The starting design is an antibody Fv that sits against the helices of tubulin-specific chaperone A from Giardia intestinalis.

Target sequence: MTEIAKKLTKEASITKRLAKDVLADAKELQCERARLEKMKSEGAEEGRLNIQTNVIKDVEESIPANLARLQKQIKAMEAVLKEAEALPTPPEKELEAAKEALKFATDTYESNKK

Starting design: VH: QVQLQESGPGLVKPSETLSLTCTVSGFSFDGPEDHWVRQAPGKGLEWLGVIYDGGVTDYNTPFTSRLTISVDTSKNQFSLKLSSVTAADTAVYYCARAERRYKVHWGQGTLVTVSS VL: EIVLTQSPDFQSVTPKEKVTITCRASQSVGTDLHWYQQKPDQSPKLLIKHAKILASGIPSRFSGSGSGTDFTLTINSLEAEDAATYYCQQTYDDTLTFGQGTKLEIK

Modelled complex:
């Protein structure tokens, strides 16, 4: 495997993982909000409700950081793709996989940005 | 629940190759990143390397000439080979599977002793 | 390459006391800093994720704070079972880089 093919494969893996992190944060936030509503309907103590509210706030605060990291990684993936496409004989399999990862990540970012 | 189990010989002679396998069971996300970490007696955790989805590896600098990480996706296993071992390679070896930045599943660890 | 430096390396403490452990990163890791507890002969156990979010099942006496390069793990009222080695770990890049560890012993 050539050096550029290794770079494409590594960056594509990271790109996919960061996109999955953004999706997981969104799902985690939904779950923690649902937990708070269930606790309220069951009459949980105010102290327990405040702890759960702080959990929700902490998840909410991580979402912008994860989106910013995904955006930075999308740019890194694009740069590696551009480098690889400029070669006389680009590694076609790794290029295709990296383009798929980039599309997944770009779609994820656009769907989850404010 | 993802579970990881290290397996392999607990004793390896100096200059030989240390070989371990991690078997993963339970539900796991698609496209994981698999790691090896070790801990020498009385010392801290030392990251050895990672194999990415797609088979590319990254090794911690001191190990680049001796370390090989590989994966067998059909068996849901990944492996460690560390060549030319010395007593300094005596450690508890952990496998770990990263599915998200902070969602890392750890094996229980296996002690490998390098001794004559 | 990201280096994590913990302080102190070792601390001997009395039960019920407040304990503070710090972790400094050689470059910003945002909030991708996590805390692990490791007891003898056990694998590392996640305590705090994303600098300040308690992992499932972790007692509320544990808390974390910080972002960027400076992070703190706090145990507000130490219990005997908290005697362990504590590690910070970053996931900002794709390595599982750890701090050197902080060993807590109970007097």
């Amino acid at each position: 495997m050539t050096e550029i093919a290794k770079k494409l494969t590594k960056e594509a893996s990271i790109t996919k993982r960061l996109a999955k992190d953004v999706l997981a944060d969104a799902k985690e936030l939904q779950c923690e909000r649902a937990r708070l509503e269930k606790m309220k309907s069951e009459g949980a103590e105010e102290g327990r409700l405040n702890i759960q509210t702080n959990v929700i706030k902490d998840v909410e605060e991580s979402i912008p950081a994860n989106l910013a990291r995904l955006q930075k990684q999308i740019k890194a993936m694009e740069a590696v793709l551009k480098e690889a496409e400029a070669l006389p004989t680009p590694p076609e399999k790794e290029l295709e996989a990296a383009k798929e990862a980039l599309k997944f990540a770009t779609d994820t970012y656009e769907s989850n940005k404010k | 629940q993802v579970q990881l189990q290290e397996s392999g010989p607990g004793l390896v002679k100096p200059s030989e190759t240390l070989s371990l396998t991690c078997t993963v069971s339970g539900f796991s996300f698609d496209g994981p990143e698999d790691h090896w970490v070790r801990q020498a007696p009385g010392k801290g955790l030392e990251w050895l390397g990672v194999i990415y989805d797609g088979g590319v590896t990254d090794y911690n600098t001191p190990f680049t000439s001796r370390l090989t990480i590989s994966v067998d996706t059909s068996k849901n296993q990944f492996s460690l080979k560390l060549s030319s071992v010395t007593a300094a390679d005596t450690a508890v070896y952990y496998c770990a599977r990263a599915e998200r930045r902070y969602k890392v599943h750890w094996g229980q660890g296996t002690l490998v002793t390098v001794s004559s | 390459e990201i280096v994590l430096t913990q302080s102190p390396d070792f601390q001997s403490v009395t039960p019920k006391e407040k304990v503070t452990i710090t972790c400094r990163a050689s470059q910003s890791v945002g909030t991708d800093l996590h805390w692990y507890q490791q007891k003898p002969d056990q694998s590392p156990k996640l305590l705090i994720k994303h600098a300040k979010i308690l992992a499932s099942g972790i007692p509320s006496r544990f808390s974390g704070s910080g972002s960027g390069t400076d992070f703190t793990l706090t145990i507000n009222s130490l219990e005997a079972e908290d005697a362990a080695t504590y590690y910070c770990q970053q996931t900002y890049d794709d390595t599982l880089t750890f701090g050197q560890g902080t060993k807590l012993e109970i007097k």

Binder residues carry H: or L: for the heavy or light chain, target residues have no prefix, and numbering is sequential along each chain. All structures and binding outcomes here are computed, and none is measured.

Acidic binder residues meet a basic stretch of the target: H:D58 pairs with K10, H:D53 with K16, and H:E33 and L:D94 with R17. H:Y52 and H:V56 cover the region from K6 to I14, while CDR-H3 lies against L18, D21, A24 and R69. The light chain also reaches D58 and R69. Each candidate is made from the template, meaning the best design so far.

Candidate 1 makes the change H:D30S in CDR-H1, where the aspartate has a backbone hydrogen bond with K20. The predicted influence on binding is neutral, and the template stays. Serine only grazes D21 and A24. H:D53 switches from K16 to K20, H:F29 reaches E28, and H:Y52 leaves K10 and S13, so gains and losses may cancel.

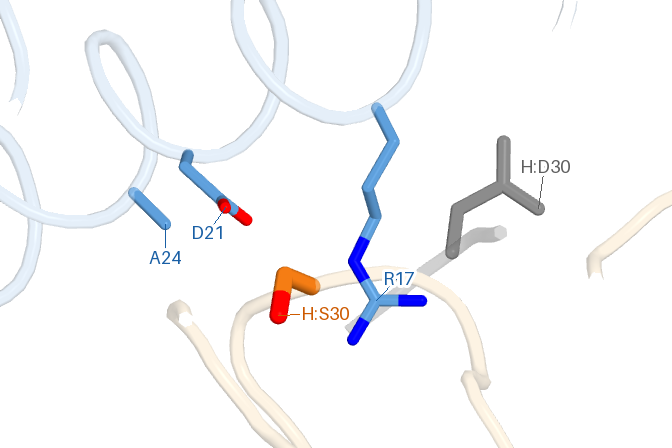
H:D30S near R17, D21 and A24, with the old binder laid onto the new pose, the old side chain gray, the new one orange and target residues blue. Dashes in these pictures mark polar contacts in a single prediction; the description keeps to bonds found in a majority of the models.

Candidate 2 combines H:G54Q, H:E99T and L:Y92L. The original residues lightly touch T9, R17 and the R69/K72 pair, respectively. Once these changes are in the sequence, predicted affinity is lower, and they are dropped. The complex has no reliable pose, so contacts cannot show which change is responsible.

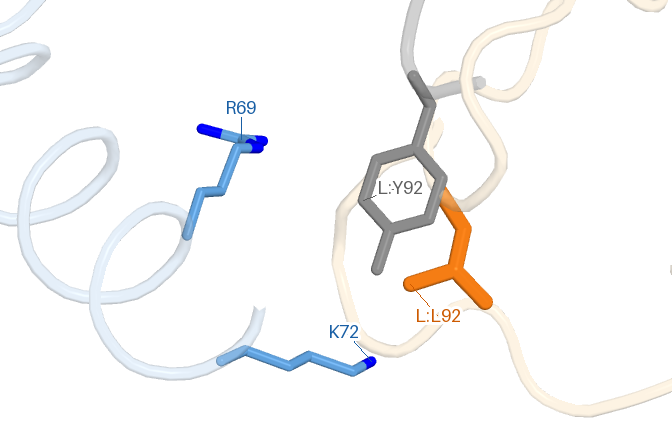
L:Y92L with target residues R69 and K72.

Candidate 3 is H:R100K in CDR-H3, where arginine rests against D21 and A24. Against the template, the prediction is a tie. Lysine keeps those contacts and adds salt bridges to D25 and E28, while packing at L18 and R69 is lost elsewhere. Exchanging one long cation for another seems to make little net difference.

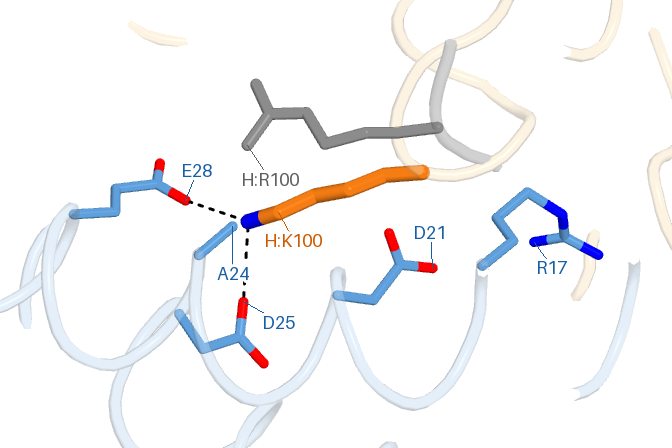
H:R100K among R17, D21, A24, D25 and E28.

Candidate 4, H:D30Y, replaces the aspartate whose backbone hydrogen bond involves K20. Carrying it, the binder is expected to match the template, which stays. Tyrosine lies along R17, K20 and D21 and hydrogen-bonds to D21, and H:F29 takes over the bond to K20. Lost packing at L18 and R69 may offset the added surface.

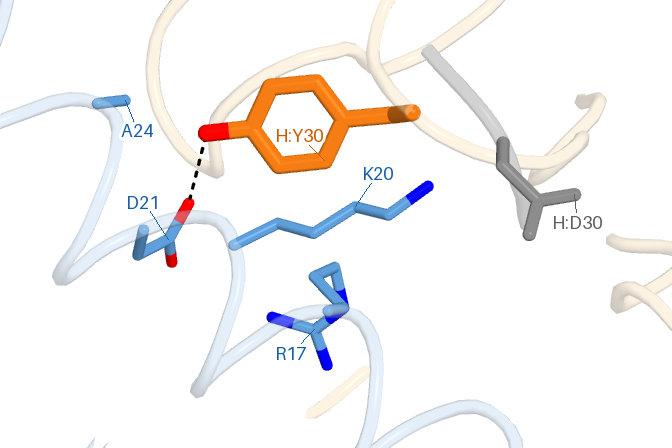
H:D30Y near R17, K20, D21 and A24, with the old binder laid onto the new pose.

Candidate 5 is H:R100V, replacing the arginine that lies on D21 and A24. This variant is predicted to bind far better, and it becomes the template. Valine packs against K20 and D21. A likely reason is that arginine and lysine both bring positive charge close to R17 and K20, whereas a compact, neutral side chain can meet the aliphatic part of K20 without repulsion.

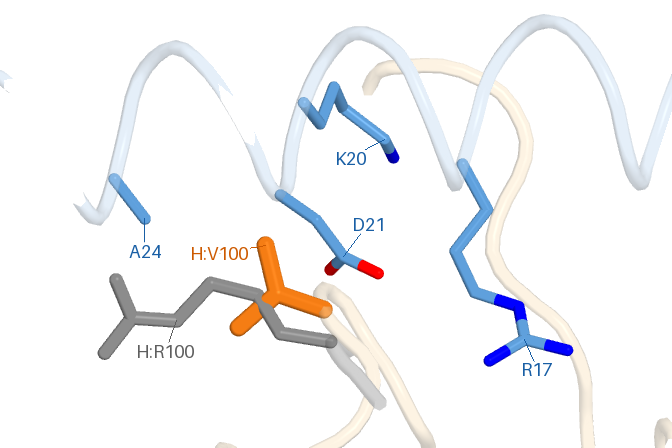
H:R100V with R17, K20, D21 and A24.

Candidate 6 combines H:G31D, H:V56A and H:Y102F. The glycine skims K16 and K20, the valine covers K6 and T9, and the tyrosine hydrogen-bonds to D25. Computed affinity holds steady, and the set is not kept. H:D31 forms salt bridges with K16 and K20, H:A56 sits on T9 and K10, and H:F102, lacking the hydroxyl, loses steady contact. The new charge pairing may be balanced by the losses.

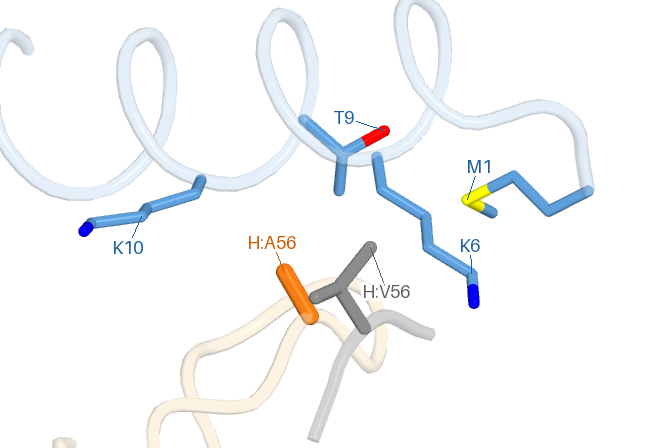
H:V56A near M1, K6, T9 and K10.

Candidate 7, L:D32E, lengthens the CDR-L1 acid that pairs with R69. The change has a neutral influence on modelled binding and is not carried forward. Glutamate only brushes N66 and R69, which suggests that the original salt bridge contributes little.

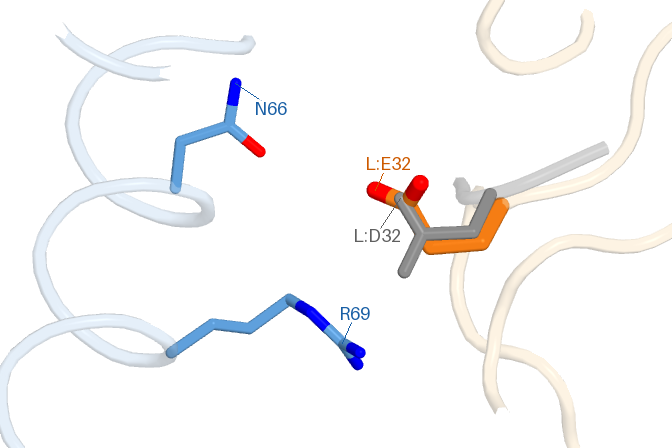
L:D32E beside N66 and R69.

Candidate 8 brings together H:G31D, H:A98L and L:L54R. The glycine is at the edge of K16 and K20, and the other two have no lasting target contact. With these changes in place, expected affinity is higher, and all three enter the template. H:D31 pairs with K16 and K20, H:L98 rests on R17, and L:R54 forms a salt bridge with D58. Matching charges on separate patches plausibly helps, though this candidate cannot apportion the credit.

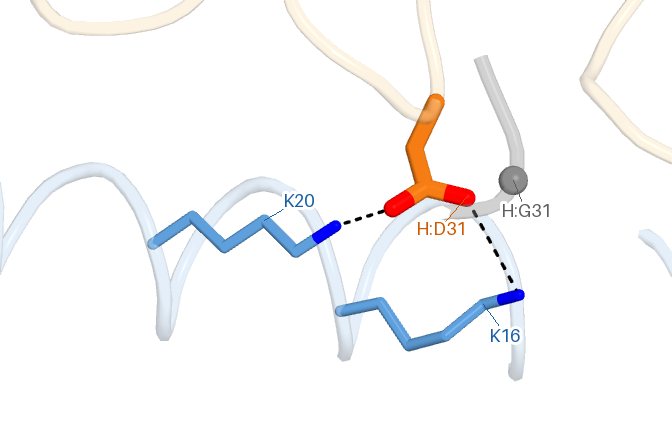
H:G31D with K16 and K20.

Candidate 9 is L:L96P, at a CDR-L3 position with no steady target contact. The predicted comparison gives a large advantage to the variant, which becomes the template. Proline makes no steady contact either. Elsewhere H:D30 gains a salt bridge to K20, L:H50 packs against R69 and L:R54 against D58, while some packing at R17 and D21 goes. Direct contacts do not explain the gain; proline may restrict the loop or adjust how the two chains sit together.

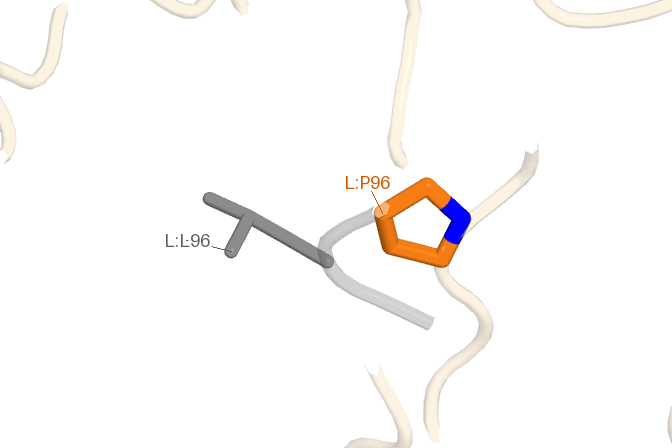
L:L96P, with no target residue close enough to draw.

Candidate 10, L:R54L, reverts the CDR-L2 arginine that lies against D58 and forms a salt bridge with it. With leucine, the modelled interaction is weaker than the template's, so arginine stays. Leucine hardly reaches D58. Because this change is made alone, it supports a contribution from the charge pair.

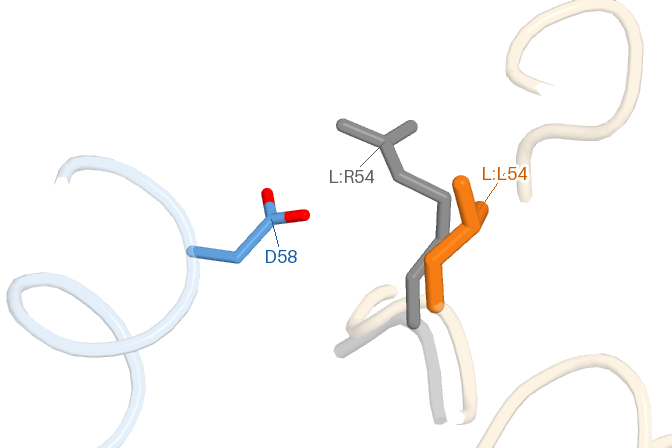
L:R54L next to D58.

Candidate 11 is L:Y92M in CDR-L3, where tyrosine just reaches K72. The variant is predicted to bind about the same, leaving the template as it is. Methionine has no steady contact, and L:D32 regains its salt bridge to R69. The aromatic ring appears dispensable at this edge of the interface.

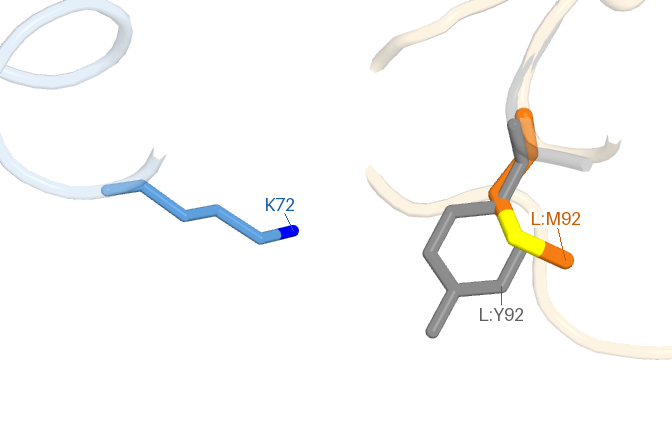
L:Y92M near K72.

Candidate 12 combines H:G55E, H:V100R and L:R54L. The glycine has no stable contact, the valine sits on K20, and the arginine pairs with D58. Predicted affinity declines sharply, and the set is discarded. No dependable pose is available to interpret, but the loss is consistent with undoing two residues that single changes have favored. The effect of H:G55E is unresolved.

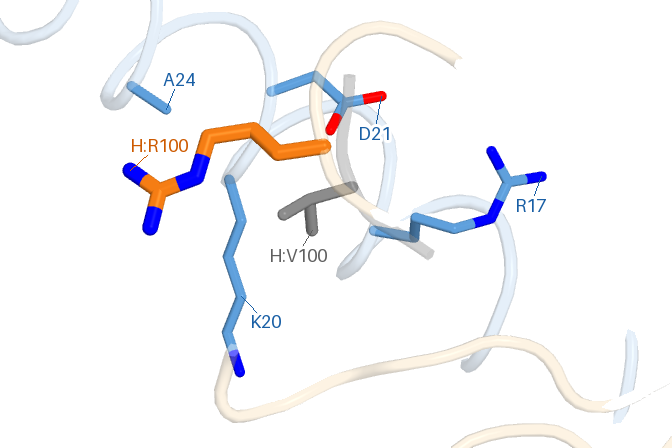
H:V100R with R17, K20, D21 and A24.

Candidate 13 carries H:V100R, H:Y102L and L:H50D. In the template, valine contacts K20, tyrosine grazes D21 and histidine lies against R69. Together the changes are predicted to disfavor binding, and none is kept. H:R100 puts its charge close to K20, H:L102 skims D21 and R69, and L:D50 forms a salt bridge with R69. Repulsion at K20 may outweigh the new pairing, although the changes are not separated.

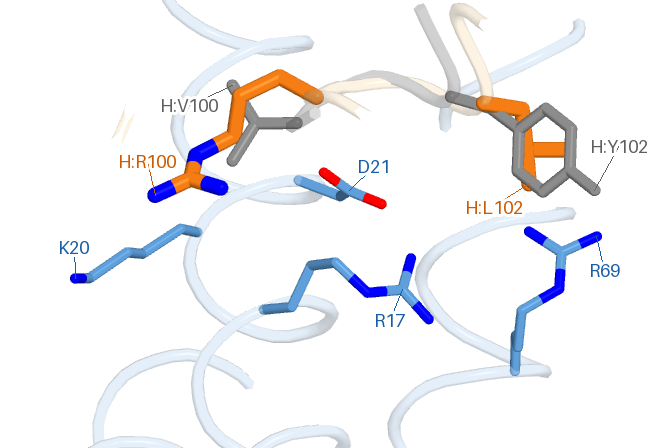
H:V100R and H:Y102L among R17, K20, D21 and R69.

Candidate 14 is H:Y52I in CDR-H2, where the ring spans K10 and I14. Once isoleucine is in the sequence, computed affinity is lower, so tyrosine is retained. Isoleucine reaches only K10. H:D31 also stops packing against K16, and H:D53 loses its salt bridge there. The larger ring probably both covers I14 and helps position the neighboring residues.

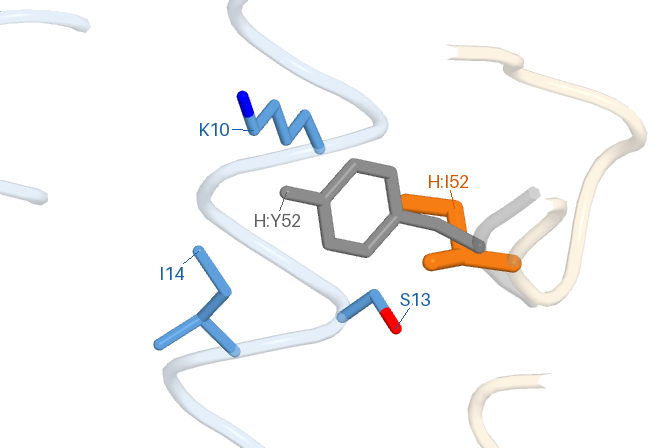
H:Y52I with K10, S13 and I14.

Candidate 15, H:D53Q, removes the charge from a CDR-H2 residue paired with K16. Variant and template tie in predicted binding, and the template stands. Glutamine makes only glancing contact with T9 and S13, while L:K52 gains a salt bridge to E61. That gain may compensate, or H:D31 may be a sufficient partner for K16.

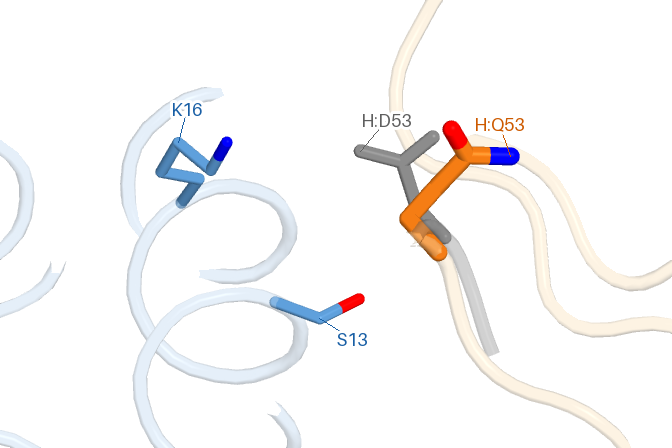
H:D53Q near S13 and K16.

Candidate 16 combines H:Y102F, L:I53T and L:R54L. The tyrosine brushes D21, the isoleucine rests on S62, and the arginine pairs with D58. Carrying these changes, the binder is expected to interact more weakly than the template, which stays. None of the new residues holds a steady contact. L:T31 and L:D32 pick up polar contacts with R69, apparently too little to replace the hold of CDR-L2.

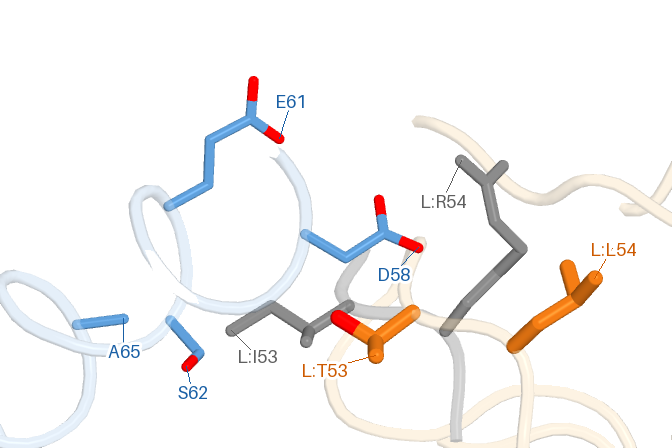
L:I53T and L:R54L with D58, E61, S62 and A65.

Candidate 17 makes the changes H:E33T, H:G54S and H:V100A. The glutamate pairs with R17, the glycine skims T9, and the valine contacts K20. This variant is predicted to bind far worse and is dropped. H:S54 hydrogen-bonds to S13, but H:T33 and H:A100 scarcely reach R17 and D21, respectively, and the salt bridges to K16 disappear. Lost charge pairing and reduced packing probably both contribute.

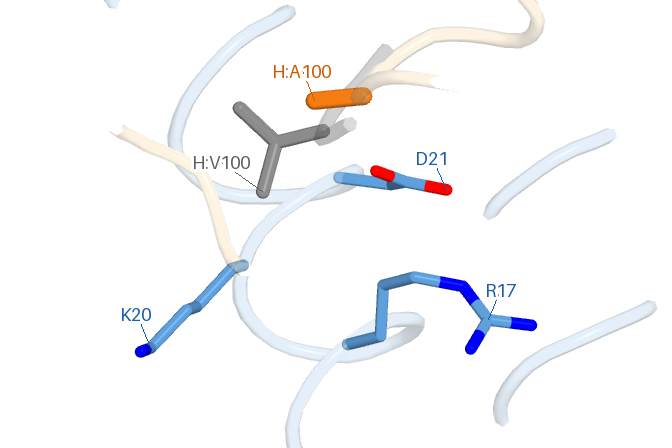
H:V100A near R17, K20 and D21.

Candidate 18 combines H:V100H, L:H50Q and L:D94M. The valine lies on K20, the histidine on R69, and the aspartate pairs with K10. Modelled affinity declines steeply, and the template is unchanged. The pose shifts: H:H100 sits on A24, L:Q50 loses steady contact, and L:M94 lies along S13, I14 and R17. H:D30 and H:D31 lose their salt bridges to K20, which suggests that the new packing is a poor substitute for the charge pairs. No single change can be blamed.

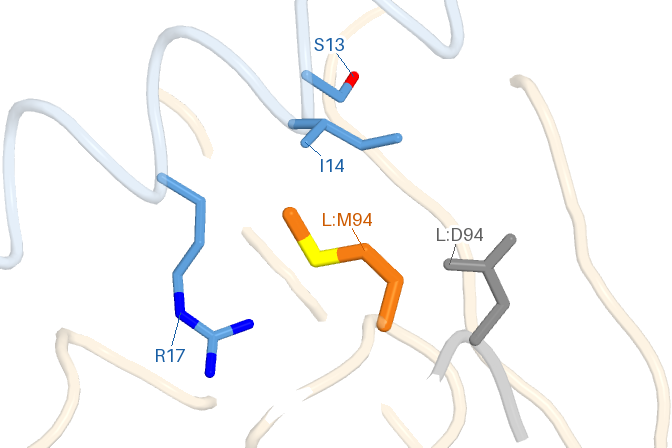
L:D94M near S13, I14 and R17, with the old binder laid onto the new pose.

The best design overall is candidate 9, which carries H:G31D, H:A98L, H:R100V, L:L54R and L:L96P. It is predicted to bind far better than the starting design, and its interface is modelled with confidence.

Final design: VH: QVQLQESGPGLVKPSETLSLTCTVSGFSFDDPEDHWVRQAPGKGLEWLGVIYDGGVTDYNTPFTSRLTISVDTSKNQFSLKLSSVTAADTAVYYCARLEVRYKVHWGQGTLVTVSS VL: EIVLTQSPDFQSVTPKEKVTITCRASQSVGTDLHWYQQKPDQSPKLLIKHAKIRASGIPSRFSGSGSGTDFTLTINSLEAEDAATYYCQQTYDDTPTFGQGTKLEIK

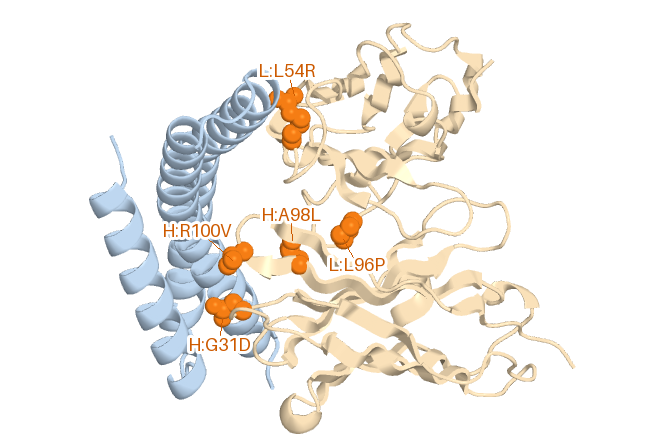
The whole final complex, with the target pale blue, the binder pale orange and side chains that differ from the start as orange spheres.

The predictions favor a binder that meets the target's basic stretch with acids: H:D30 and H:D31 at K20, H:D31 at K16, H:E33 at R17, and H:D58 and L:D94 at K10. Support for these is mostly collective, and H:D30 and H:D53 each tolerate replacement in the templates tested. The target's acidic patches take arginine, with H:R101 at D25 and L:R54 at D58.

The clearest individual preferences are for a compact, neutral valine at H:100 against K20, tyrosine at H:52 across K10 and I14, arginine at L:54, and proline at L:96, which seems to act indirectly. L:32 and L:92 are more permissive. The predictions argue against a positive charge at H:100, a smaller aliphatic residue in place of H:Y52, and combinations that strip the charge partners from K16, R17 or K20. Extra salt bridges alone do not reliably raise predicted affinity, so each needs weighing against the contacts it displaces.